# Minibinder variants against a MerR family regulator

The target is a MerR family DNA-binding transcriptional regulator from Ideonella.

Target sequence: MIHPDSAQLATETPAEGVAAREPADPLFGITELCREFGITLRAIRFYEDKGLLQPRRINGSRVYSQRDRARLMLILRSKSLGASLAQIRHYLDLYDAPELNEVSSLRAAEDELQQTLTDLERQQADIGATLAELRHIQQQVQQRLGAST

Starting minibinder: GVEDAIDDFYFFLDDLEDGTDDEANDTLDFMVSDDDDLEVLIAFRDGFYEAIRNAEGVSPRLLRLYRKGLFLFNKAIRKKKNQ

Predicted complex (target, then binder):
């Protein structure tokens, strides 16, 4: 569903033949993003101050594109996994890597992506093994609880 | 409000622990830079006070950052009260 601010949607259907029902790229206000991600204005302004978000300003108001929203999502997901600000910058640089202009820069980014993927795949495997162990232990505890009636 | 201040305190506390000294000092300066109401300033200050009081096993580096946070917010509180 499209939920950009109302102007696009109150369309008097005269635009229907132009875009073939494709929605315009959504733009987000800062309050919308705070509500969506459950964070404060201060948290978003922090990332802007650090250069990790650079929304446009339209009539003095911050306007976030879909790409800006995706960057914020990556920032918050990475933070929840324990990434430092330096590591978050690194991930955002990788997110931007397809826009690099030089082959040497693209090659370096591809190597870093491979290393990052390898590390994350190892972490995923370790979590899987831990889950399997805990499920086995849970079965043993459940058997003990059933036997103690 | 005060609930937002509590959420903000814990949000930024992670970055103090995980960053370099320069990044952590920038984070502290950012936390105190808003024109907050007195209640919000006190909530941040109390957060740092409790972190200091419960600092068993906390590194000397992190303890210094907590003490700096306490100092900056006490200073901000005094300035707000004198306006």
């Amino acid at each position: 569903m499209i939920h950009p601010d109302s102007a696009q949607l109150a369309t008097e259907t005269p635009a229907e033949g132009v875009a073939a029902r494709e929605p315009a790229d959504p733009l987000f206000g800062i309050t919308e993003l705070c509500r969506e991600f459950g964070i404060t204005l201060r948290a978003i302004r922090f990332y802007e101050d650090k250069g990790l978000l650079q929304p446009r300003r339209i009539n003095g108001s911050r306007v976030y594109s879909q790409r800006d929203r995706a960057r914020l999502m990556l920032i918050l997901r990475s933070k929840s996994l324990g990434a430092s600000l330096a590591q978050i910058r690194h991930y955002l640089d990788l997110y931007d890597a397809p826009e690099l202009n030089e082959v040497s820069s693209l090659r370096a980014a591809e190597d870093e992506l491979q290393q990052t993927l390898t590390d994350l795949e190892r972490q995923q495997a370790d979590i899987g093994a831990t889950l399997a162990e805990l499920r086995h232990i849970q079965q043993q505890v459940q058997q003990r609880l059933g036997a103690s009636t | 409000g005060v609930e937002d201040a509590i959420d903000d305190f814990y949000f930024f506390l992670d970055d103090l622990e995980d960053g370099t000294d320069d990044e952590a000092n920038d984070t502290l300066d950012f936390m105190v830079s808003d024109d907050d109401d007195l209640e919000v300033l006190i909530a941040f200050r109390d957060g740092f006070y409790e972190a200091i009081r419960n600092a068993e096993g906390v590194s000397p580096r992190l303890l210094r950052l907590y003490r700096k946070g306490l100092f900056l917010f006490n200073k901000a509180i005094r300035k707000k009260k004198n306006q």

Every structure here is computed, and every binding outcome is a prediction rather than a measurement.

## F11D+D26S

Problem: Binder Phe11, in helix 1, rests against target Ala43, Tyr47, Leu76 and Lys79. Binder Asp26, in helix 2, forms a salt bridge with target Lys50. Does binding survive F11D+D26S intact?

Solution: No, predicted binding weakens, so the starting design remains the parent, the best design so far. The variant has no reliable pose. Putting a charge on a largely nonpolar patch may hurt, but either replacement could contribute.

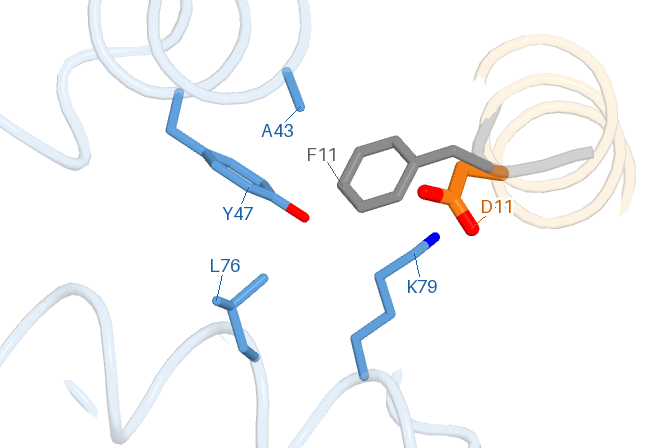
F11D overlaid on the parent's pose, with the old side chain gray, the new one orange, and target Ala43, Tyr47, Leu76 and Lys79 blue. Each close-up shows one of several predicted models, with close polar atoms joined by dashes; the text goes by what most predictions agree on, which may be fewer bonds.

## D15G

Problem: Binder Asp15, in helix 1, pairs its charge with target Lys79. What's the call on D15G: keep, cut, or indifferent?

Solution: Cut; modelled binding worsens, and the binder's placement becomes uncertain. Glycine offers the target no side chain and may also loosen the helix.

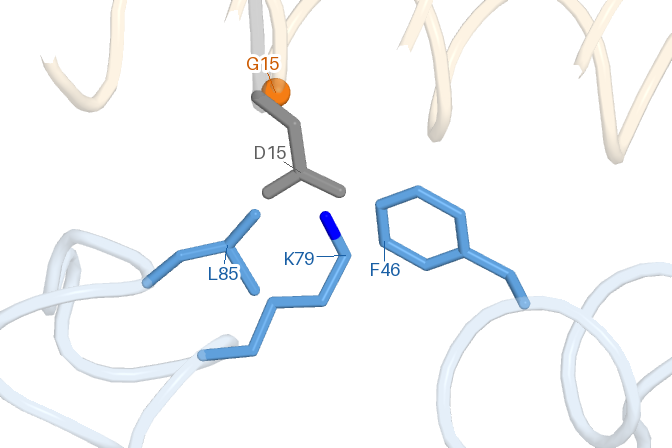
D15G overlaid on the parent's pose, beside target Phe46, Lys79 and Leu85.

## D18A

Problem: Binder Asp18, at the end of helix 1, only grazes the target loop of Gly82, Ala83 and Ser84. How should D18A bind relative to the parent?

Solution: Binding is predicted to improve, and this variant becomes the parent. Ala18 settles against target Ser84, although binder Asp26 loses its bridge to target Lys50. A small, helix-friendly residue probably suits this uncharged loop better than an acid does.

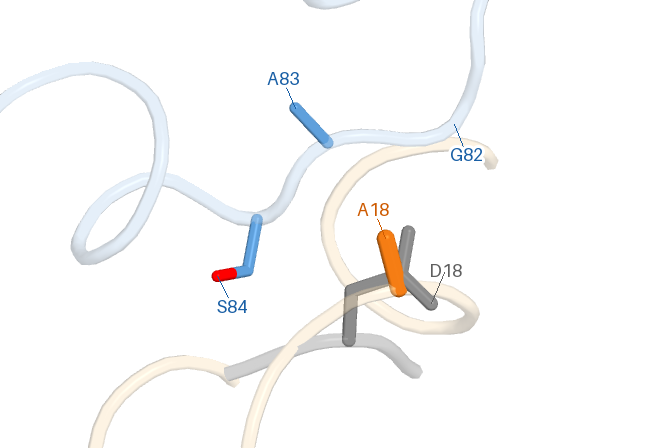
D18A beside target Gly82, Ala83 and Ser84.

## E23H

Problem: Binder Glu23, in helix 2, hydrogen-bonds to the backbone of target Ala86. Does binding hold up under E23H?

Solution: No, predicted binding weakens sharply, and no dependable pose emerges. Histidine's shorter, bulkier side chain may be unable to reproduce that bond.

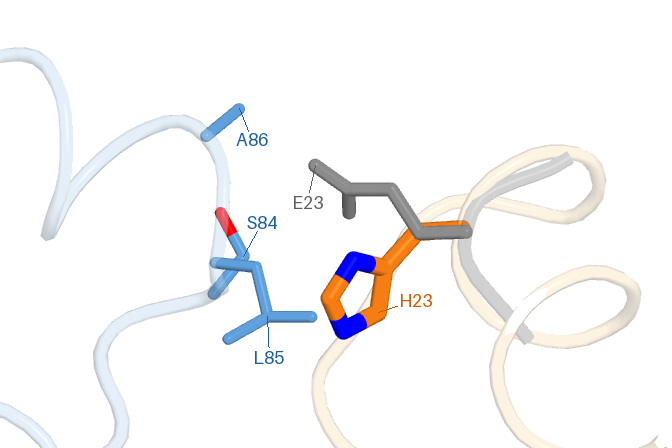
E23H overlaid on the parent's pose, near target Ser84, Leu85 and Ala86.

## F30H

Problem: Binder Phe30, in helix 2, lies against target Arg42, Arg45, Phe46 and Asp49. Is F30H one to keep, cut, or shrug at?

Solution: Cut; computed binding worsens. The pose is too uncertain to assign contacts, but a polar ring is plausibly a poorer partner for target Phe46.

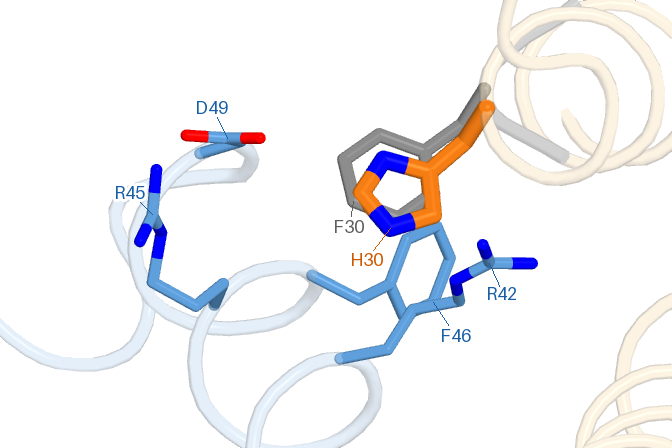
F30H among target Arg42, Arg45, Phe46 and Asp49.

## M31V

Problem: Binder Met31, in helix 2, makes a backbone hydrogen bond to target Arg42. What should we expect from M31V?

Solution: Predicted binding is greatly impaired relative to the parent, with no trustworthy pose. The contact doesn't explain this, since valine has the same backbone. Its branched side chain may disturb the binder's own helix or core.

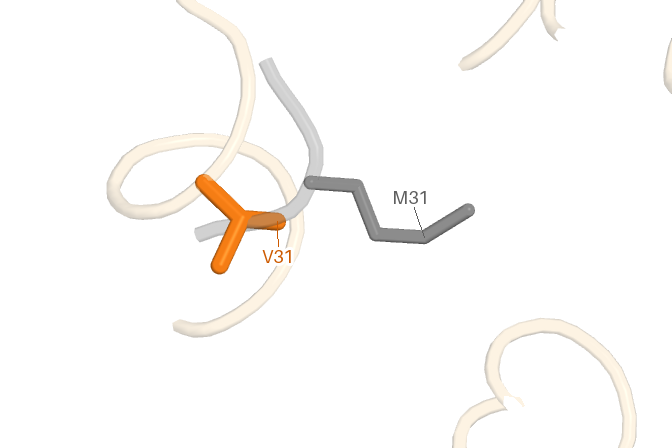
M31V overlaid on the parent's pose, with no target residue near enough to draw.

## D8E

Problem: Binder Asp8, in helix 1, sits against target Thr40 and Arg42, hydrogen-bonding to the first and forming a salt bridge with the second. Does binding survive D8E intact?

Solution: No, it is predicted to weaken. Glu8 keeps those interactions, while binder Phe11 gains target Ile39 and binder Asp4 leaves Thr40. The contacts give no clear cause, though the extra length may nudge the helix.

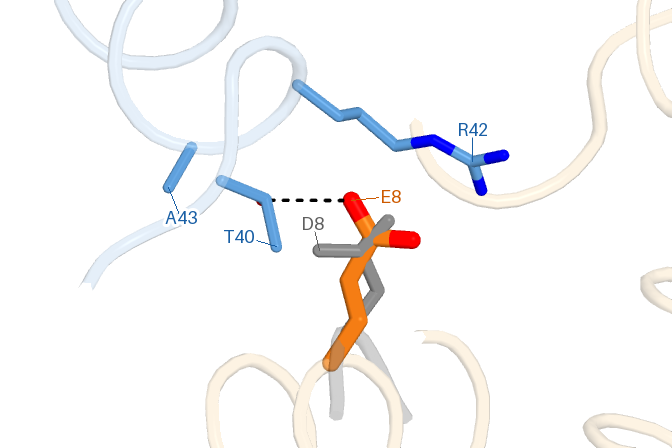
D8E beside target Thr40, Arg42 and Ala43.

## D15I

Problem: The parent's Asp15 still forms its salt bridge with target Lys79. What's the call on D15I: keep, cut, or indifferent?

Solution: Keep; predicted binding improves greatly, and the parent now carries D15I+D18A. Ile15 nestles against target Phe46, Lys79 and Leu85, while binder Asp14 takes over the bridge. Binder Phe11 loses target Leu76, and both it and binder Met31 lose their backbone hydrogen bonds to the target. Covering this nonpolar patch, which glycine cannot do, apparently outweighs those losses.

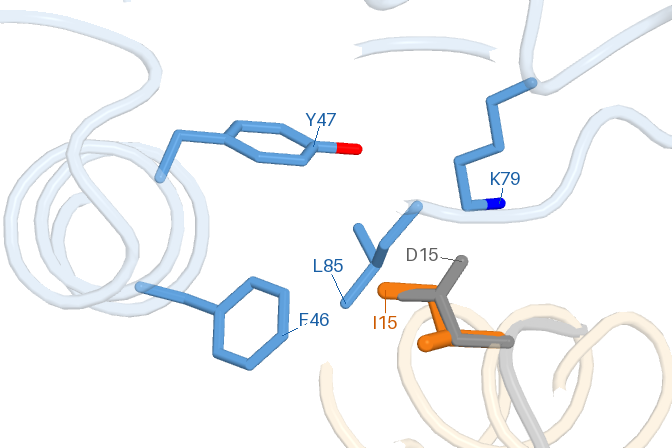
D15I among target Phe46, Tyr47, Lys79 and Leu85.

## E23M

Problem: Binder Glu23 now touches target Leu85 as well as bonding to the Ala86 backbone. How should E23M compare with the parent?

Solution: Binding is expected to be severely impaired. Met23 touches Ala86 but makes no hydrogen bond. Binder Phe11 gains target Phe46, and binder Asp4 loses target Thr40. Together with E23H, this suggests that glutamate's bond to the backbone matters.

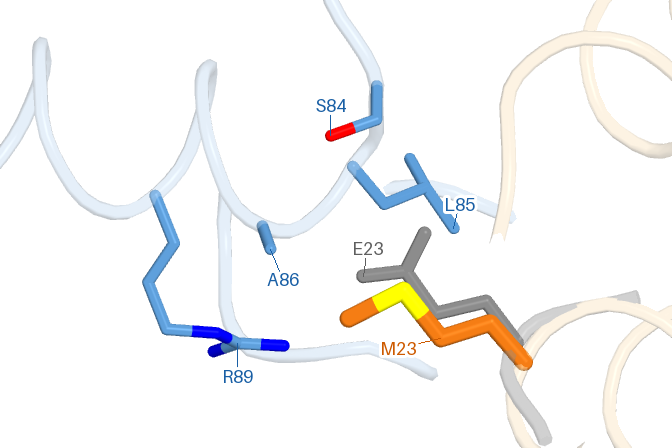
E23M near target Ser84, Leu85, Ala86 and Arg89.

## D8T+G19S

Problem: Binder Asp8 engages target Thr40 and Arg42, while Gly19, in a binder loop, just brushes target Ser84. Does binding withstand D8T+G19S?

Solution: No, modelled binding weakens. Thr8 keeps the Thr40 hydrogen bond and touches Arg42 without a salt bridge, and Ser19 finds no lasting partner. The missing charge is a plausible cause, but the two replacements are not tested separately.

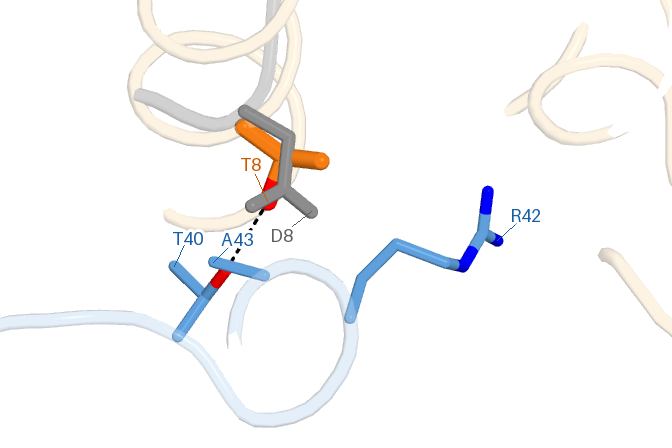
D8T beside target Thr40, Arg42 and Ala43.

## A18D+T27F

Problem: Binder Ala18 rests on target Ser84, and binder Thr27, in helix 2, on target Phe46. Keep, cut, or indifferent for A18D+T27F?

Solution: Cut; predicted binding is much worse, and the pose is unresolved. A18D undoes an earlier gain and Phe27 may crowd target Phe46, though their shares of the loss are unknown.

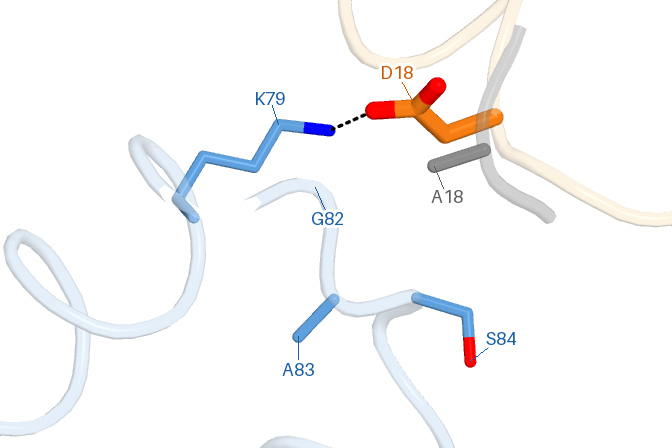
A18D near target Lys79, Gly82, Ala83 and Ser84.

## D4E+D7F

Problem: Early in helix 1, binder Asp4 touches target Thr40, while binder Asp7 has no consistent target contact. What is the outlook for D4E+D7F?

Solution: Binding is predicted to improve, and both replacements join the parent. Glu4 stays on Thr40, and Phe7 covers target Ile39 and Thr40. Binder Phe11 regains target Leu76 and its backbone hydrogen bond to target Lys79. The added nonpolar contact may help, but the credit belongs to the pair.

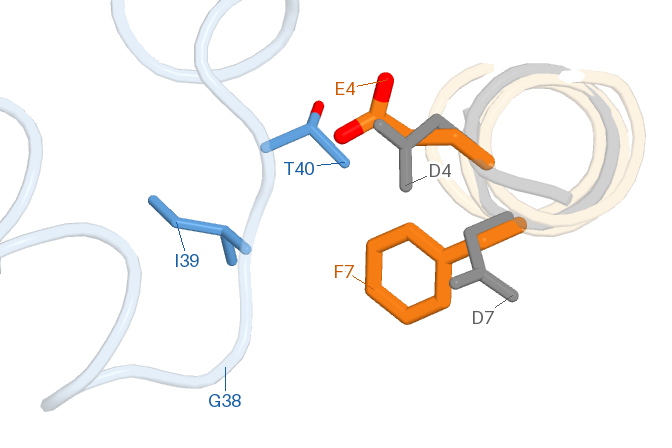
D4E+D7F beside target Gly38, Ile39 and Thr40.

## F11L

Problem: Binder Phe11 again contacts target Ala43, Tyr47, Leu76 and Lys79. Does binding come through F11L intact?

Solution: No, computed binding weakens. Leu11 reaches only Ala43 and Lys79, binder Phe7 loses its target contacts, and binder Glu23 slips off target Leu85. Leucine is nonpolar but seems too small to span the site.

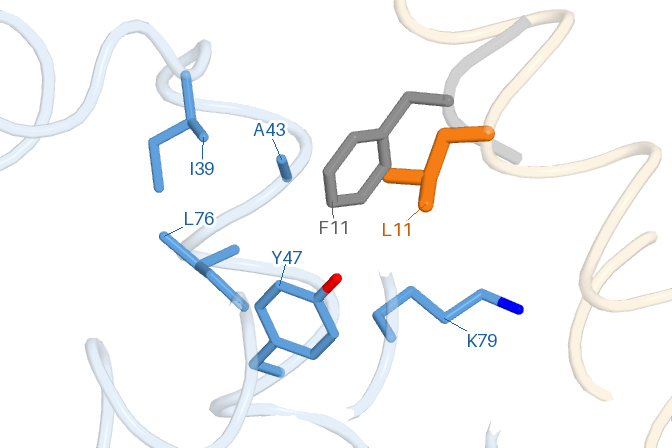
F11L among target Ile39, Ala43, Tyr47, Leu76 and Lys79.

## T27V+F30L

Problem: Binder Thr27 and Phe30 both lean on target Phe46, and Phe30 also meets target Arg45 and Asp49. Is T27V+F30L a keep, a cut, or neither?

Solution: A cut; predicted binding worsens. Both new residues touch only Phe46, and polar contacts gained elsewhere with target Arg42 and Lys50 do not compensate. Losing the broad phenyl ring would fit the F30H result, though T27V may contribute.

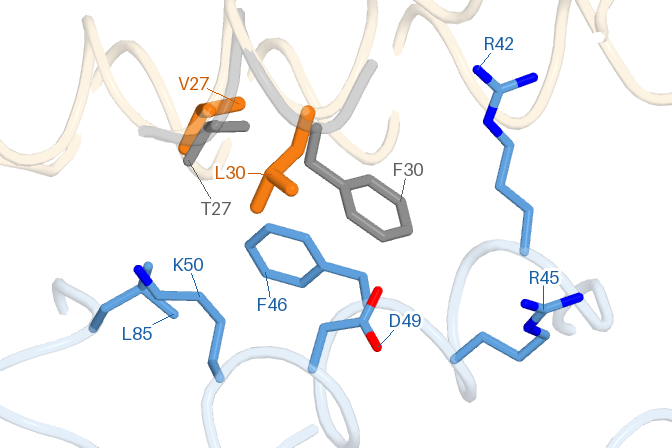
T27V+F30L near target Arg42, Arg45, Phe46, Asp49, Lys50 and Leu85.

## D8L

Problem: Binder Asp8 holds its hydrogen bond to target Thr40 and its salt bridge to target Arg42. How should D8L fare against the parent?

Solution: Expected binding is impaired. Leu8 touches both residues but makes neither polar interaction, although binder Phe30 and Met31 gain backbone bonds to Arg42. Alongside the glutamate and threonine variants, this suggests that both short length and negative charge count here.

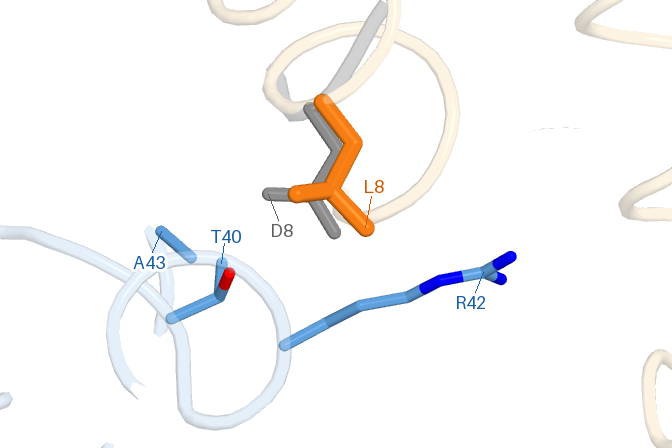
D8L beside target Thr40, Arg42 and Ala43.

## F11A

Problem: Binder Phe11 spans the target from Ala43 and Tyr47 to Leu76 and Lys79. Does binding survive F11A?

Solution: No, predicted binding falls steeply, without a credible pose. A lone methyl group presumably leaves most of the site empty, fitting a larger loss than with leucine.

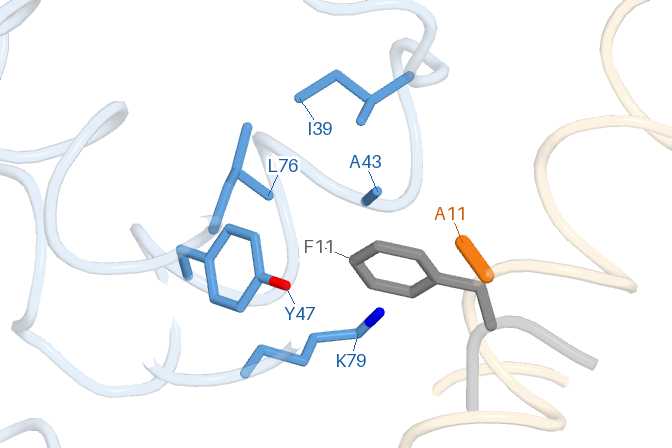
F11A among target Ile39, Ala43, Tyr47, Leu76 and Lys79.

## F11D

Problem: Binder Phe11 occupies that same site around target Tyr47 and Leu76. What's the call on F11D alone: keep, cut, or indifferent?

Solution: Cut; modelled binding is far worse, and the binder cannot be placed reliably. Aspartate probably sacrifices the ring's packing while adding a charge that is costly to bury, even near target Lys79.

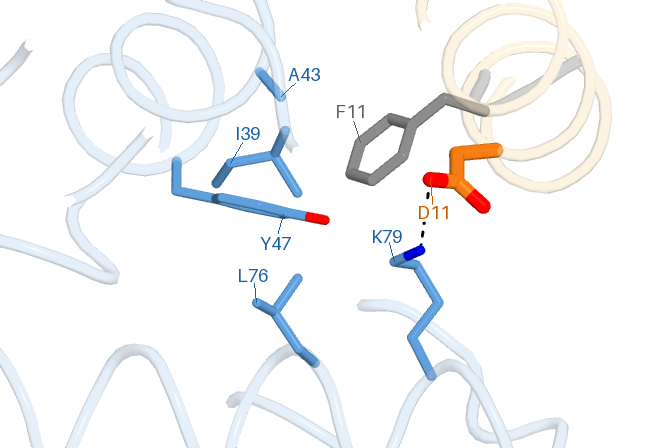
F11D among target Ile39, Ala43, Tyr47, Leu76 and Lys79.

## D36N

Problem: Asp36, in a binder loop, forms a salt bridge with target Arg42. What should we expect from D36N?

Solution: Predicted binding is comparable, and the parent stays unchanged. Asn36 hydrogen-bonds to Arg42, binder Asp26 gains a backbone bond to target Lys50, and binder Phe7 loses target Ile39. This charge may be dispensable because binder Asp8 and Asp34 already pair with Arg42.

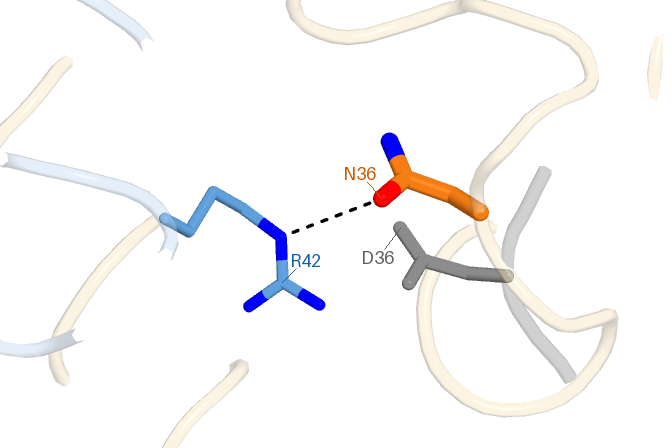
D36N beside target Arg42.

## The design with D4E+D7F+D15I+D18A

The best design overall carries these four replacements. It is predicted to bind far better than the start, with a confidently modelled interface.

Final sequence: GVEEAIFDFYFFLDILEAGTDDEANDTLDFMVSDDDDLEVLIAFRDGFYEAIRNAEGVSPRLLRLYRKGLFLFNKAIRKKKNQ

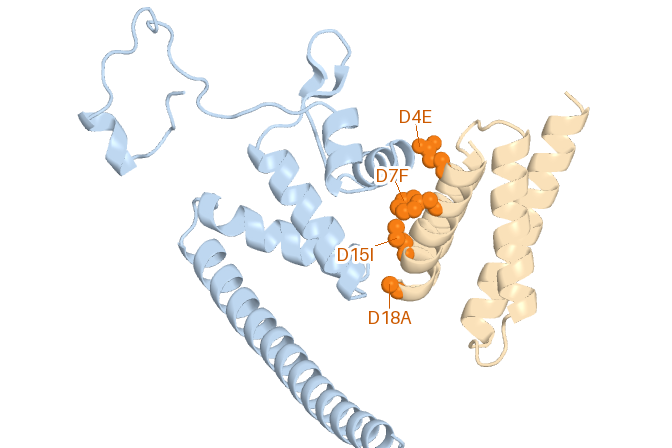
The whole final complex, with the target pale blue, the binder pale orange and side chains that differ from the start as orange spheres.

## What this target wants

The predictions favor a nonpolar face on binder helix 1. Position 11 needs a large ring to reach target Tyr47 and Leu76, and position 15 a hydrophobic side chain such as isoleucine against target Phe46 and Leu85, leaving binder Asp14 to pair with target Lys79. Small Ala18 helps at one end of the binder helix, and Glu4 together with Phe7 at the other. On helix 2, phenylalanine is preferred at position 30, against target Phe46.

The favored polar contacts are specific: binder Asp8 for target Thr40 and Arg42, and binder Glu23 for the backbone of target Ala86. Binder position 36 tolerates a neutral amide.

The predictions argue against shrinking or charging binder Phe11, putting glycine at 15 or valine at 31, lengthening or neutralizing Asp8, and trading Glu23 for histidine or methionine.